# A nanobody against a greasy patch edged with charge

This site on an alphaproteobacterial aldolase poses a problem of mixed chemistry. Phenylalanine, valine and leucine side chains lie beside lysines, an arginine and an aspartate, mostly on helices. A binder has to cover the nonpolar surface without stranding the charged groups around it.

The target: MSFDDRKKASEKKFEMDQQSMFKIEARASKLIGAWAAEKMGLEGDAIAEYAKEVVVANLDEPGYDDVKRKLMGDFSEYEVSVSEHEIDHMIIKFVEMATEQVLQDTKG

The starting nanobody: EVKLVESGGGLVQPGGSLRLSCAASGSLRDLLMTGWYRQTPGKQRDLVADIFVNGRANYGDSVKGRFTISRDNTKNTVYLQMNSLKPEDTAVYYCYGMDFGLDDYWGQGTQVTVSS

Backbone model:
């Protein structure tokens, strides 16, 4: 693989479309929400409903600040002992999982 | 599975207005996002406007200030109000939807032609 081939591949990766980036954020938020719901002791349909609330909380801005803020508030209300550092770690983990899932769907 | 059906396309003079409708087969509350894309022959579909379940809307640069997207949850219908139409707006307009599972749904498209 020549130097020019590697540069072109990097430039193509940099041009990932906005819809794929949105789907990654939405899927990550859904995964984070399901994890958080289980930490709060929610069961059955309540897990899915909370995950939807987390997705909706993240719709106004890119990134995960709104998700993190919602989780910290809800964990405090439910007396869940999860630190801000652990939330940051789990966000990174679920973003990686969501990225793989979305890229698998687009390859298709 | 969600079905999306567009209506309201047609021929209009430059400077005119047109309103597109997209009827969803189920509740709009079950869609994370709905919107409109347009396509001219030989080109990719371009975002015209979208609107999220919380009401936040986004617009393509070429239509800002001229087009308005809205939704009516009681009629399960998404609207695109197109004002100050230009010949460059001539395209097939597709209704688009995304559910909370991130599955995409497309309508069949409706032709909009802006010409004298």
């Amino acid at each position: 693989m020549s130097f020019d081939d590697r540069k072109k591949a990097s430039e193509k990766k940099f041009e990932m479309d906005q819809q794929s980036m949105f789907k990654i954020e939405a899927r990550a938020s859904k995964l984070i929400g399901a994890w958080a719901a289980e930490k709060m002791g929610l069961e059955g349909d309540a897990i899915a409903e909370y995950a939807k609330e987390v997705v909706v909380a993240n719709l106004d801005e890119p990134g995960y600040d709104d998700v993190k803020r919602k989780l910290m508030g809800d964990f405090s209300e439910y007396e869940v002992s999860v630190s801000e550092h652990e939330i940051d770690h789990m966000i990174i983990k679920f973003v990686e999982m969501a990225t793989e899932q979305v890229l698998q769907d687009t390859k298709g | 599975e969600v079905k999306l059906v567009e209506s309201g396309g047609g021929l209009v003079q430059p400077g005119g207005s047109l309103r597109l409708s997209c009827a969803a087969s189920g509740s709009l509350r079950d869609l994370l996002m709905t919107g409109w894309y347009r396509q001219t022959p030989g080109k990719q579909r371009d975002l015209v406007a979208d609107i999220f379940v919380n009401g936040r809307a986004n617009y393509g640069d070429s239509v800002k200030g001229r087009f308005t997207i809205s939704r009516d949850n009681t009629k399960n219908t998404v609207y695109l109000q197109m004002n100050s139409l230009k010949p460059e707006d001539t395209a097939v307009y597709y209704c688009y939807g995304m559910d909370f599972g991130l599955d995409d749904y497309w309508g069949q498209g409706t032709q909009v032609t802006v010409s004298s």

Residues are numbered sequentially along each chain, without an antibody numbering scheme. Every structure and binding verdict here comes from computation rather than measurement.

At the start, the binder's CDR1 and CDR2 loops cover the target's Phe22, Val55, Val56 and Leu59, while its CDR3 runs along target residues Gln19 to Lys30. Each trial alters the working design, the best one so far.

## The nonpolar patch and the basic helix

The first trial, F52W/G101K, is predicted to weaken binding greatly. The binder's Phe52 had packed against target Phe22 and Leu59, and its Gly101 had grazed target Arg27 and Lys30. The variant has no reliable pose, so explanations are tentative: tryptophan may be too bulky, and lysine brings positive charge to an already positive surface.

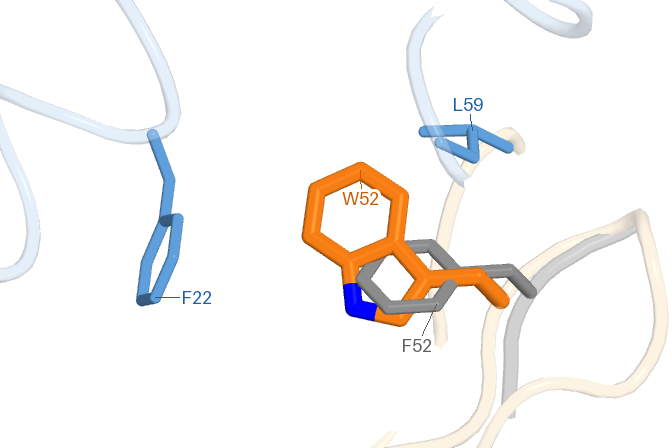
F52W beside target Phe22 and Leu59, with the old side chain gray, the new one orange and target residues blue. Here and below, any dashes link polar atoms that lie close in one sampled model; a bond that most other predictions lack is treated as absent in the text.

Following R56K/G101D, the binder is expected to hold the target more tightly. In CDR2, Lys56 keeps the hydrogen bond that arginine made to the backbone of target Asp60. In CDR3, Asp101 gains a salt bridge with target Lys30 and a backbone hydrogen bond to target Arg27, making it the likelier contributor. Both substitutions enter the working design.

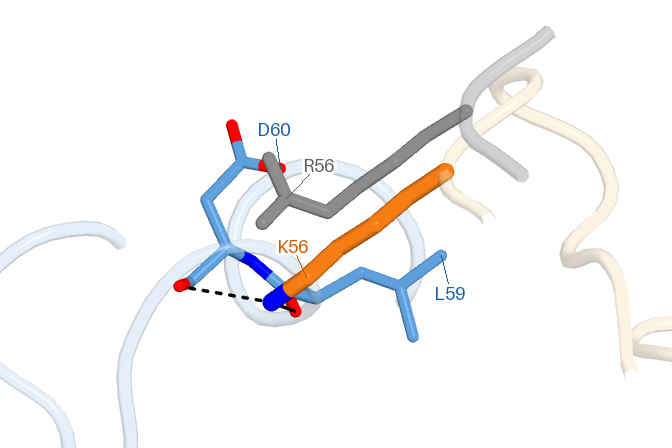
R56K beside target Leu59 and Asp60.

T34V/D104K gives a worse predicted binder. Binder position 34 makes no steady contact as either residue. In CDR3, however, Asp104 had formed a salt bridge with target Lys23, and Lys104 puts a like charge there instead, a plausible source of repulsion. The binder's Phe100 also loses its backbone hydrogen bond to target Lys30.

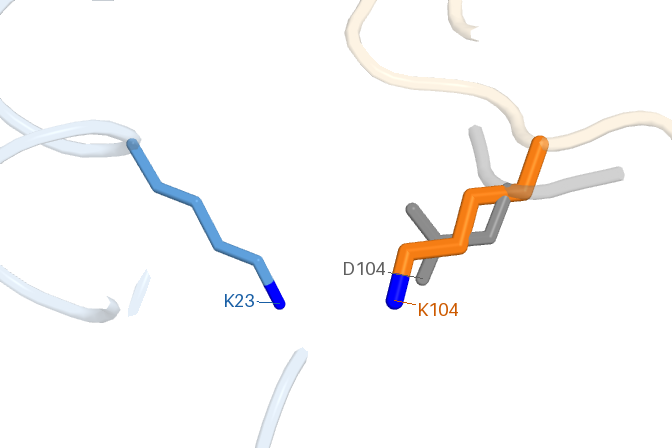
D104K beside target Lys23.

For K56F/D101K, computed affinity falls far below the working design's. The binder's Phe56 rests against target Asp60 without the old hydrogen bond, and its Lys101 gives up aspartate's bonds to target Arg27 and Lys30. Both variants with Lys101 have fared very poorly, which suggests a charge mismatch, though neither tests it alone.

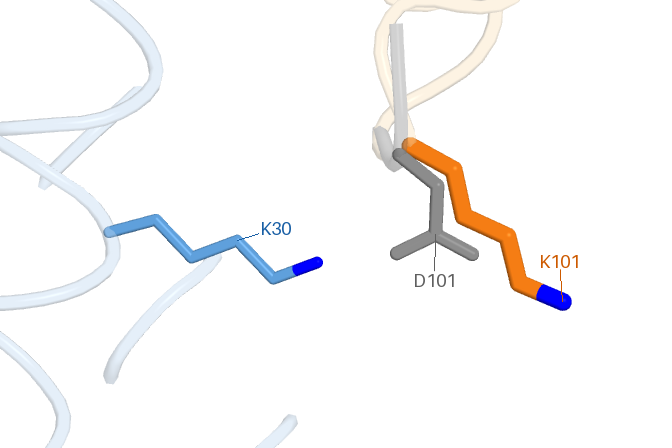
D101K beside target Lys30.

## CDR2 and the contacts on either side

In the modelled complex, F52L/K56R binds more favorably than the working design. The binder's Leu52 covers target Phe22 and Leu59 as phenylalanine did, and its Met33 now reaches Phe22 too. The restored Arg56 only brushes target Leu59 and Asp60, without lysine's hydrogen bond. Perhaps the smaller leucine lets CDR1 settle closer. Both substitutions are carried forward.

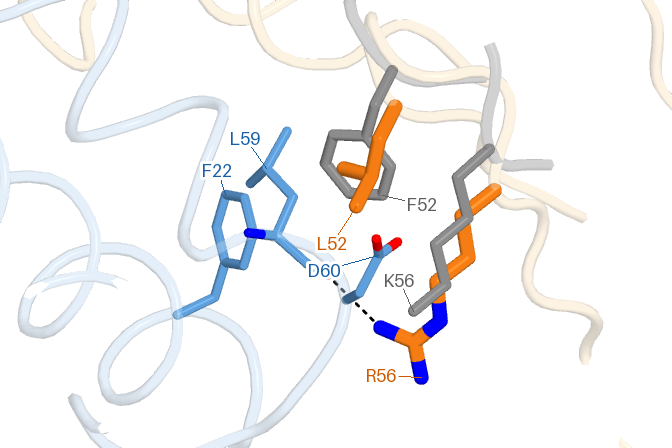
F52L and K56R beside target Phe22, Leu59 and Asp60.

D30N/R56K leaves predicted binding about the same. In CDR1, Asn30 loses aspartate's salt bridge with target Lys52, while the binder's Lys56 recovers the hydrogen bond to the backbone of target Asp60. The effects may cancel, or both may be small. The working design stands.

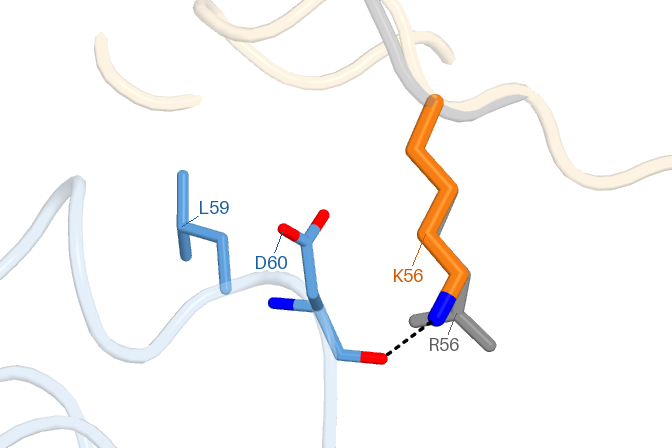
R56K beside target Leu59 and Asp60, with the old binder laid onto the new pose.

With N54F/Y96N, the binder is expected to hold far less tightly. In CDR2, Asn54 had lain against target Leu59 and hydrogen-bonded to target Asp60; in CDR3, Tyr96 had hydrogen-bonded to target Gln19. Phenylalanine's side chain cannot supply the first bond, and asparagine may be too short for the second. No trustworthy pose emerges to tell these possibilities apart.

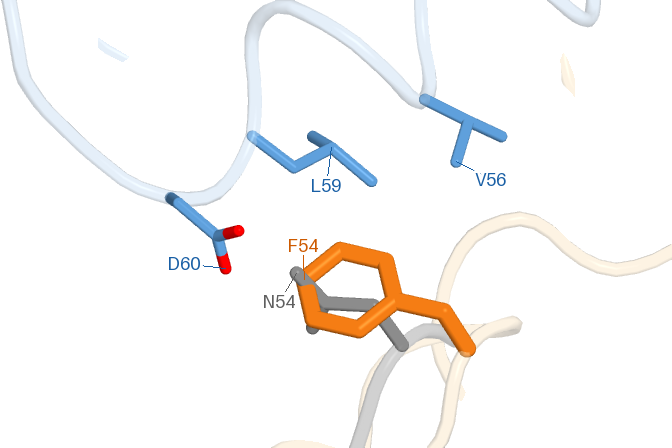
N54F beside target Val56, Leu59 and Asp60.

D30W/F100W makes a poorer binder by prediction. The binder's Trp30 abandons the salt bridge with target Lys52 and finds no steady partner. Its Trp100 keeps phenylalanine's packing against target Lys52, Val55 and Val56, and its Leu102 gains a backbone hydrogen bond to target Lys23. Since the Asn30 variant lost the same salt bridge without a net cost, the contacts do not fully explain this result.

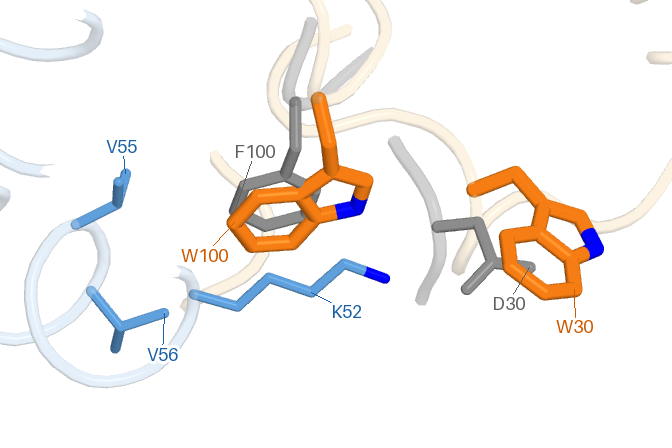
F100W and D30W with target Lys52, Val55 and Val56.

Computed affinity declines with L52F/M98L. The binder's Phe52 covers the same target pair as leucine, Phe22 and Leu59. In CDR3, Met98 had packed against target Phe22 and Lys23, whereas the shorter, branched Leu98 hardly reaches Phe22. The binder also loses Met33's contact with target Phe22 and Asp104's salt bridge to target Lys23. Either substitution could be responsible for this thinner coverage.

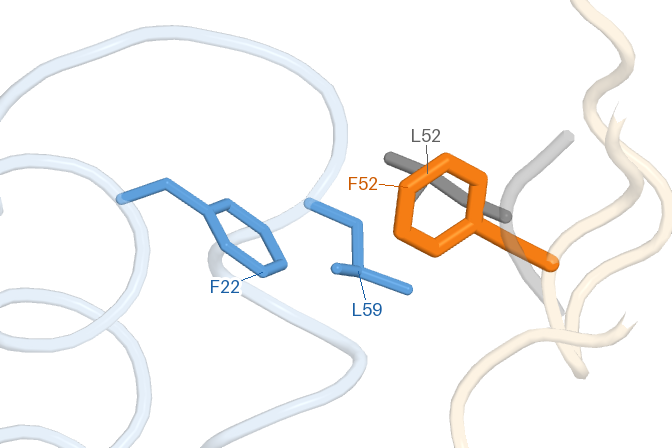
L52F beside target Phe22 and Leu59.

## The CDR3 tip and its CDR1 neighbors

The M33Q/L102F variant binds more favorably in the model. In CDR1, Gln33 keeps methionine's packing against target Phe22 and adds a hydrogen bond to target Gln19. In CDR3, Leu102 had rested on target Lys23 and Arg27; Phe102 lies across target Ala26, Arg27 and Lys30. Lysine and arginine have nonpolar stems that can support a ring like this. Both substitutions join the working design.

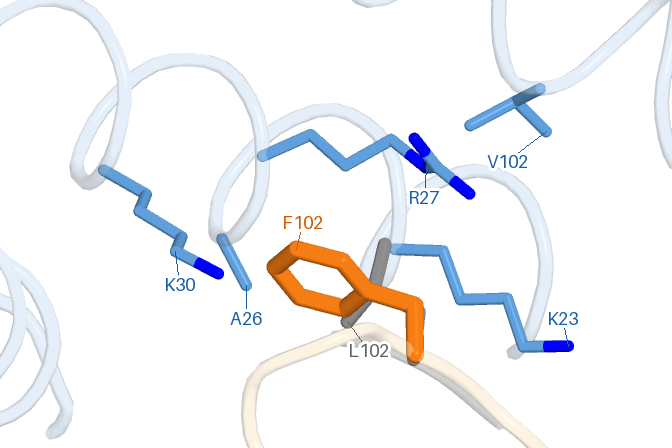
L102F with target Lys23, Ala26, Arg27, Lys30 and Val102.

F100Q/D101Q sharply weakens predicted binding. The binder's Gln100 keeps the backbone hydrogen bond to target Lys30 and the contact with target Lys52, but leaves target Val55 and Val56. Its neutral Gln101 cannot replace aspartate's salt bridge to Lys30, and its Leu32 comes away from target Phe22 and Leu59. Losing nonpolar cover and charge pairing together probably accounts for the large drop.

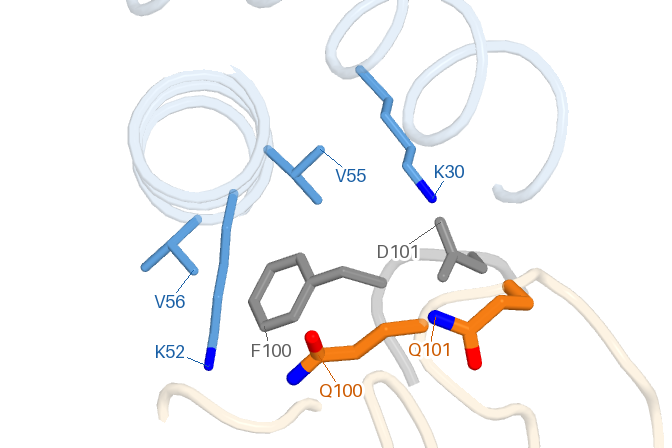
F100Q and D101Q with target Lys30, Lys52, Val55 and Val56.

After D30E/F102A, a looser hold is expected. The binder's Glu30 preserves the salt bridge to target Lys52, but its Ala102 touches target Lys23 in place of Ala26, Arg27 and Lys30. Nearby, binder Phe100 trades its hydrogen bond to target Lys30 for packing, and binder Asp101 and Asp103 gain polar contacts with target Arg27. These apparently do not make up for the missing ring.

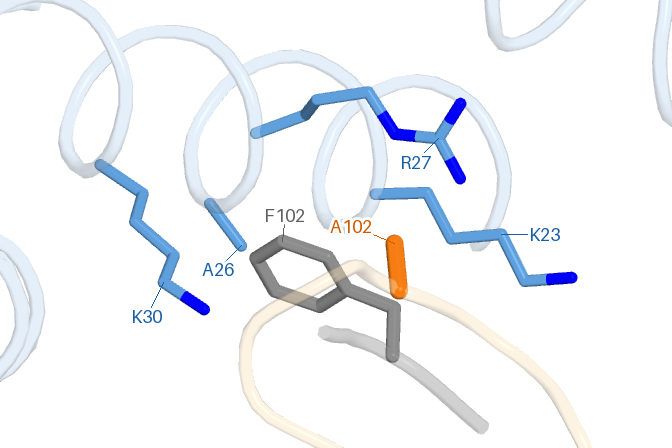
F102A with target Lys23, Ala26, Arg27 and Lys30.

R56K/F102L brings little change in predicted binding. The binder's Lys56 bonds to the backbone of target Asp60, as Arg56 now does. Its Leu102 returns to target Lys23 and Arg27, and its Asp101 gains a backbone hydrogen bond to Arg27. Leucine thus seems an adequate substitute for the ring, hinting that Gln33 mattered in the earlier gain. The working design keeps Arg56 and Phe102.

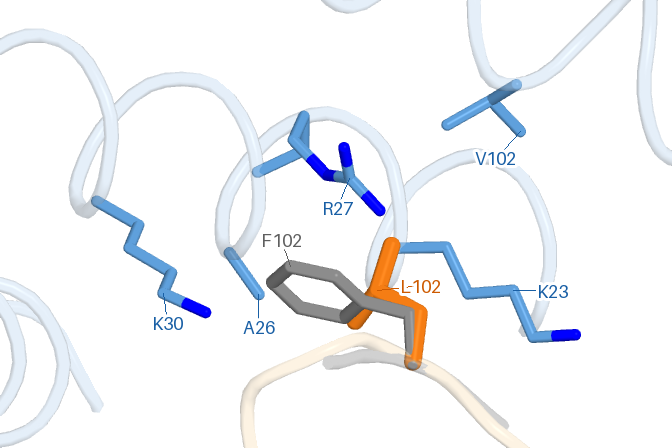
F102L with target Lys23, Ala26, Arg27, Lys30 and Val102.

Modelled affinity drops with R29Y/F102S. In CDR1, Arg29 had made a backbone hydrogen bond to target Lys52, while Tyr29 has no steady contact. The binder's Ser102, like alanine, touches target Lys23 and leaves the ring's former surface. Small side chains seem to cover too little here, although the tyrosine may share the blame.

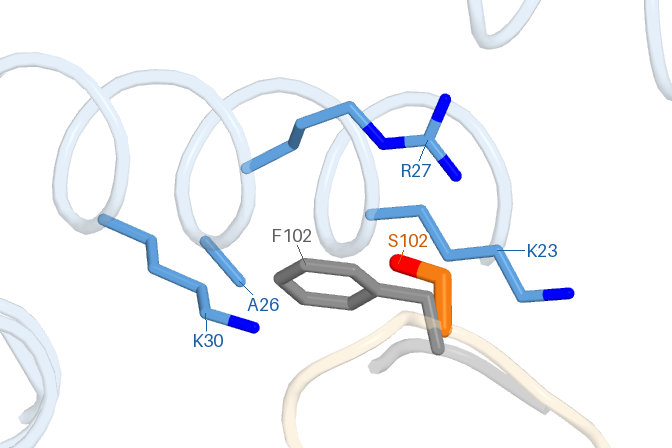
F102S with target Lys23, Ala26, Arg27 and Lys30.

In the computed complex, R56K/F100L binds less favorably. The binder's Lys56 again keeps the bond to target Asp60. Its Leu100 retains the contacts with target Lys30 and Lys52 but, like glutamine, misses target Val55 and Val56. Lys56 has appeared in two neutral trials, so the lost valine contacts are the likelier cause: being nonpolar seems insufficient without the reach.

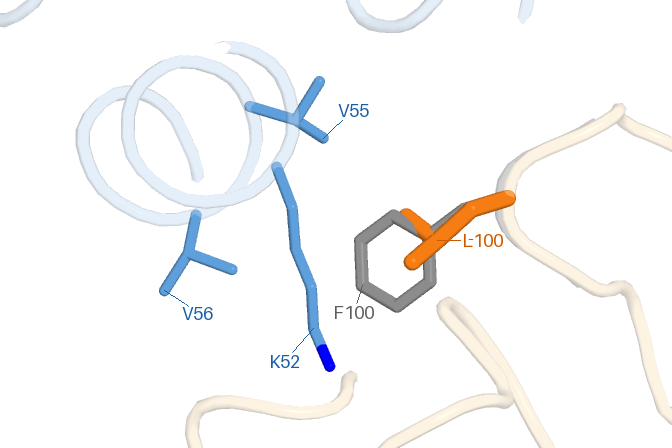
F100L beside target Lys52, Val55 and Val56.

R29L/F102L is predicted to weaken binding severely. No dependable pose shows what becomes of binder Arg29's backbone bond to target Lys52, or of the packing at binder position 102. Leu102 was tolerated earlier, so suspicion falls on Leu29. A backbone bond does not itself require arginine, however, and the contacts leave the size of the loss unexplained.

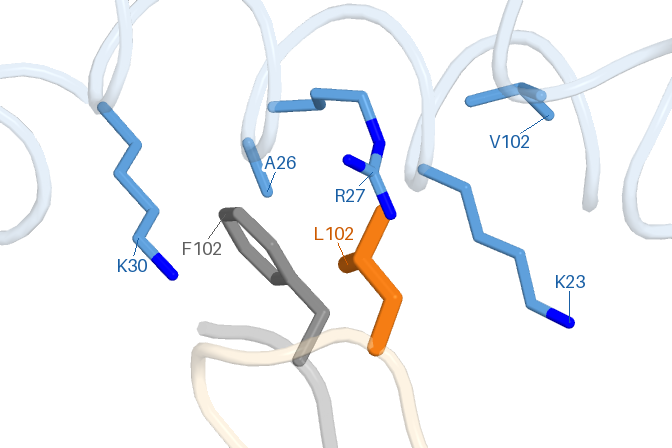
F102L with target Lys23, Ala26, Arg27, Lys30 and Val102.

## The whole interface

The best design overall is the one reached with M33Q/L102F. It differs from the start by M33Q/F52L/G101D/L102F, with position 56 back at arginine. Its predicted binding is far better than the starting nanobody's, and its interface is modelled with confidence.

The final sequence: EVKLVESGGGLVQPGGSLRLSCAASGSLRDLLQTGWYRQTPGKQRDLVADILVNGRANYGDSVKGRFTISRDNTKNTVYLQMNSLKPEDTAVYYCYGMDFDFDDYWGQGTQVTVSS

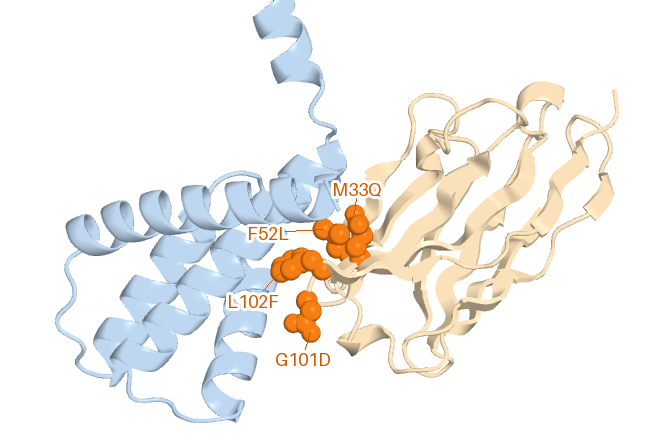
The final complex, with the target pale blue, the binder pale orange and side chains that differ from the start as orange spheres.

Because substitutions came in pairs, preferences at single positions remain inferences. Over the target's Phe22, Val55, Val56 and Leu59, the predictions favor close nonpolar cover from binder Leu32, Leu52, Met98 and Phe100. Against the basic helix, they favor binder Asp101 and Asp104 paired with target Lys30 and Lys23, and phenylalanine or leucine at binder position 102 lying on the nonpolar stems.

At the edges, they favor hydrogen bonds from binder Gln33 and Tyr96 to target Gln19, and from binder Asn54 and either Arg56 or Lys56 to target Asp60. Binder Arg29 looks worth keeping near target Lys52, while Asp30's salt bridge there seems more negotiable. On the binder, the predictions argue against lysine at 101 or 104, small residues at 102, tryptophan at 30, 52 or 100, and any residue at 100 that falls short of the target's two valines.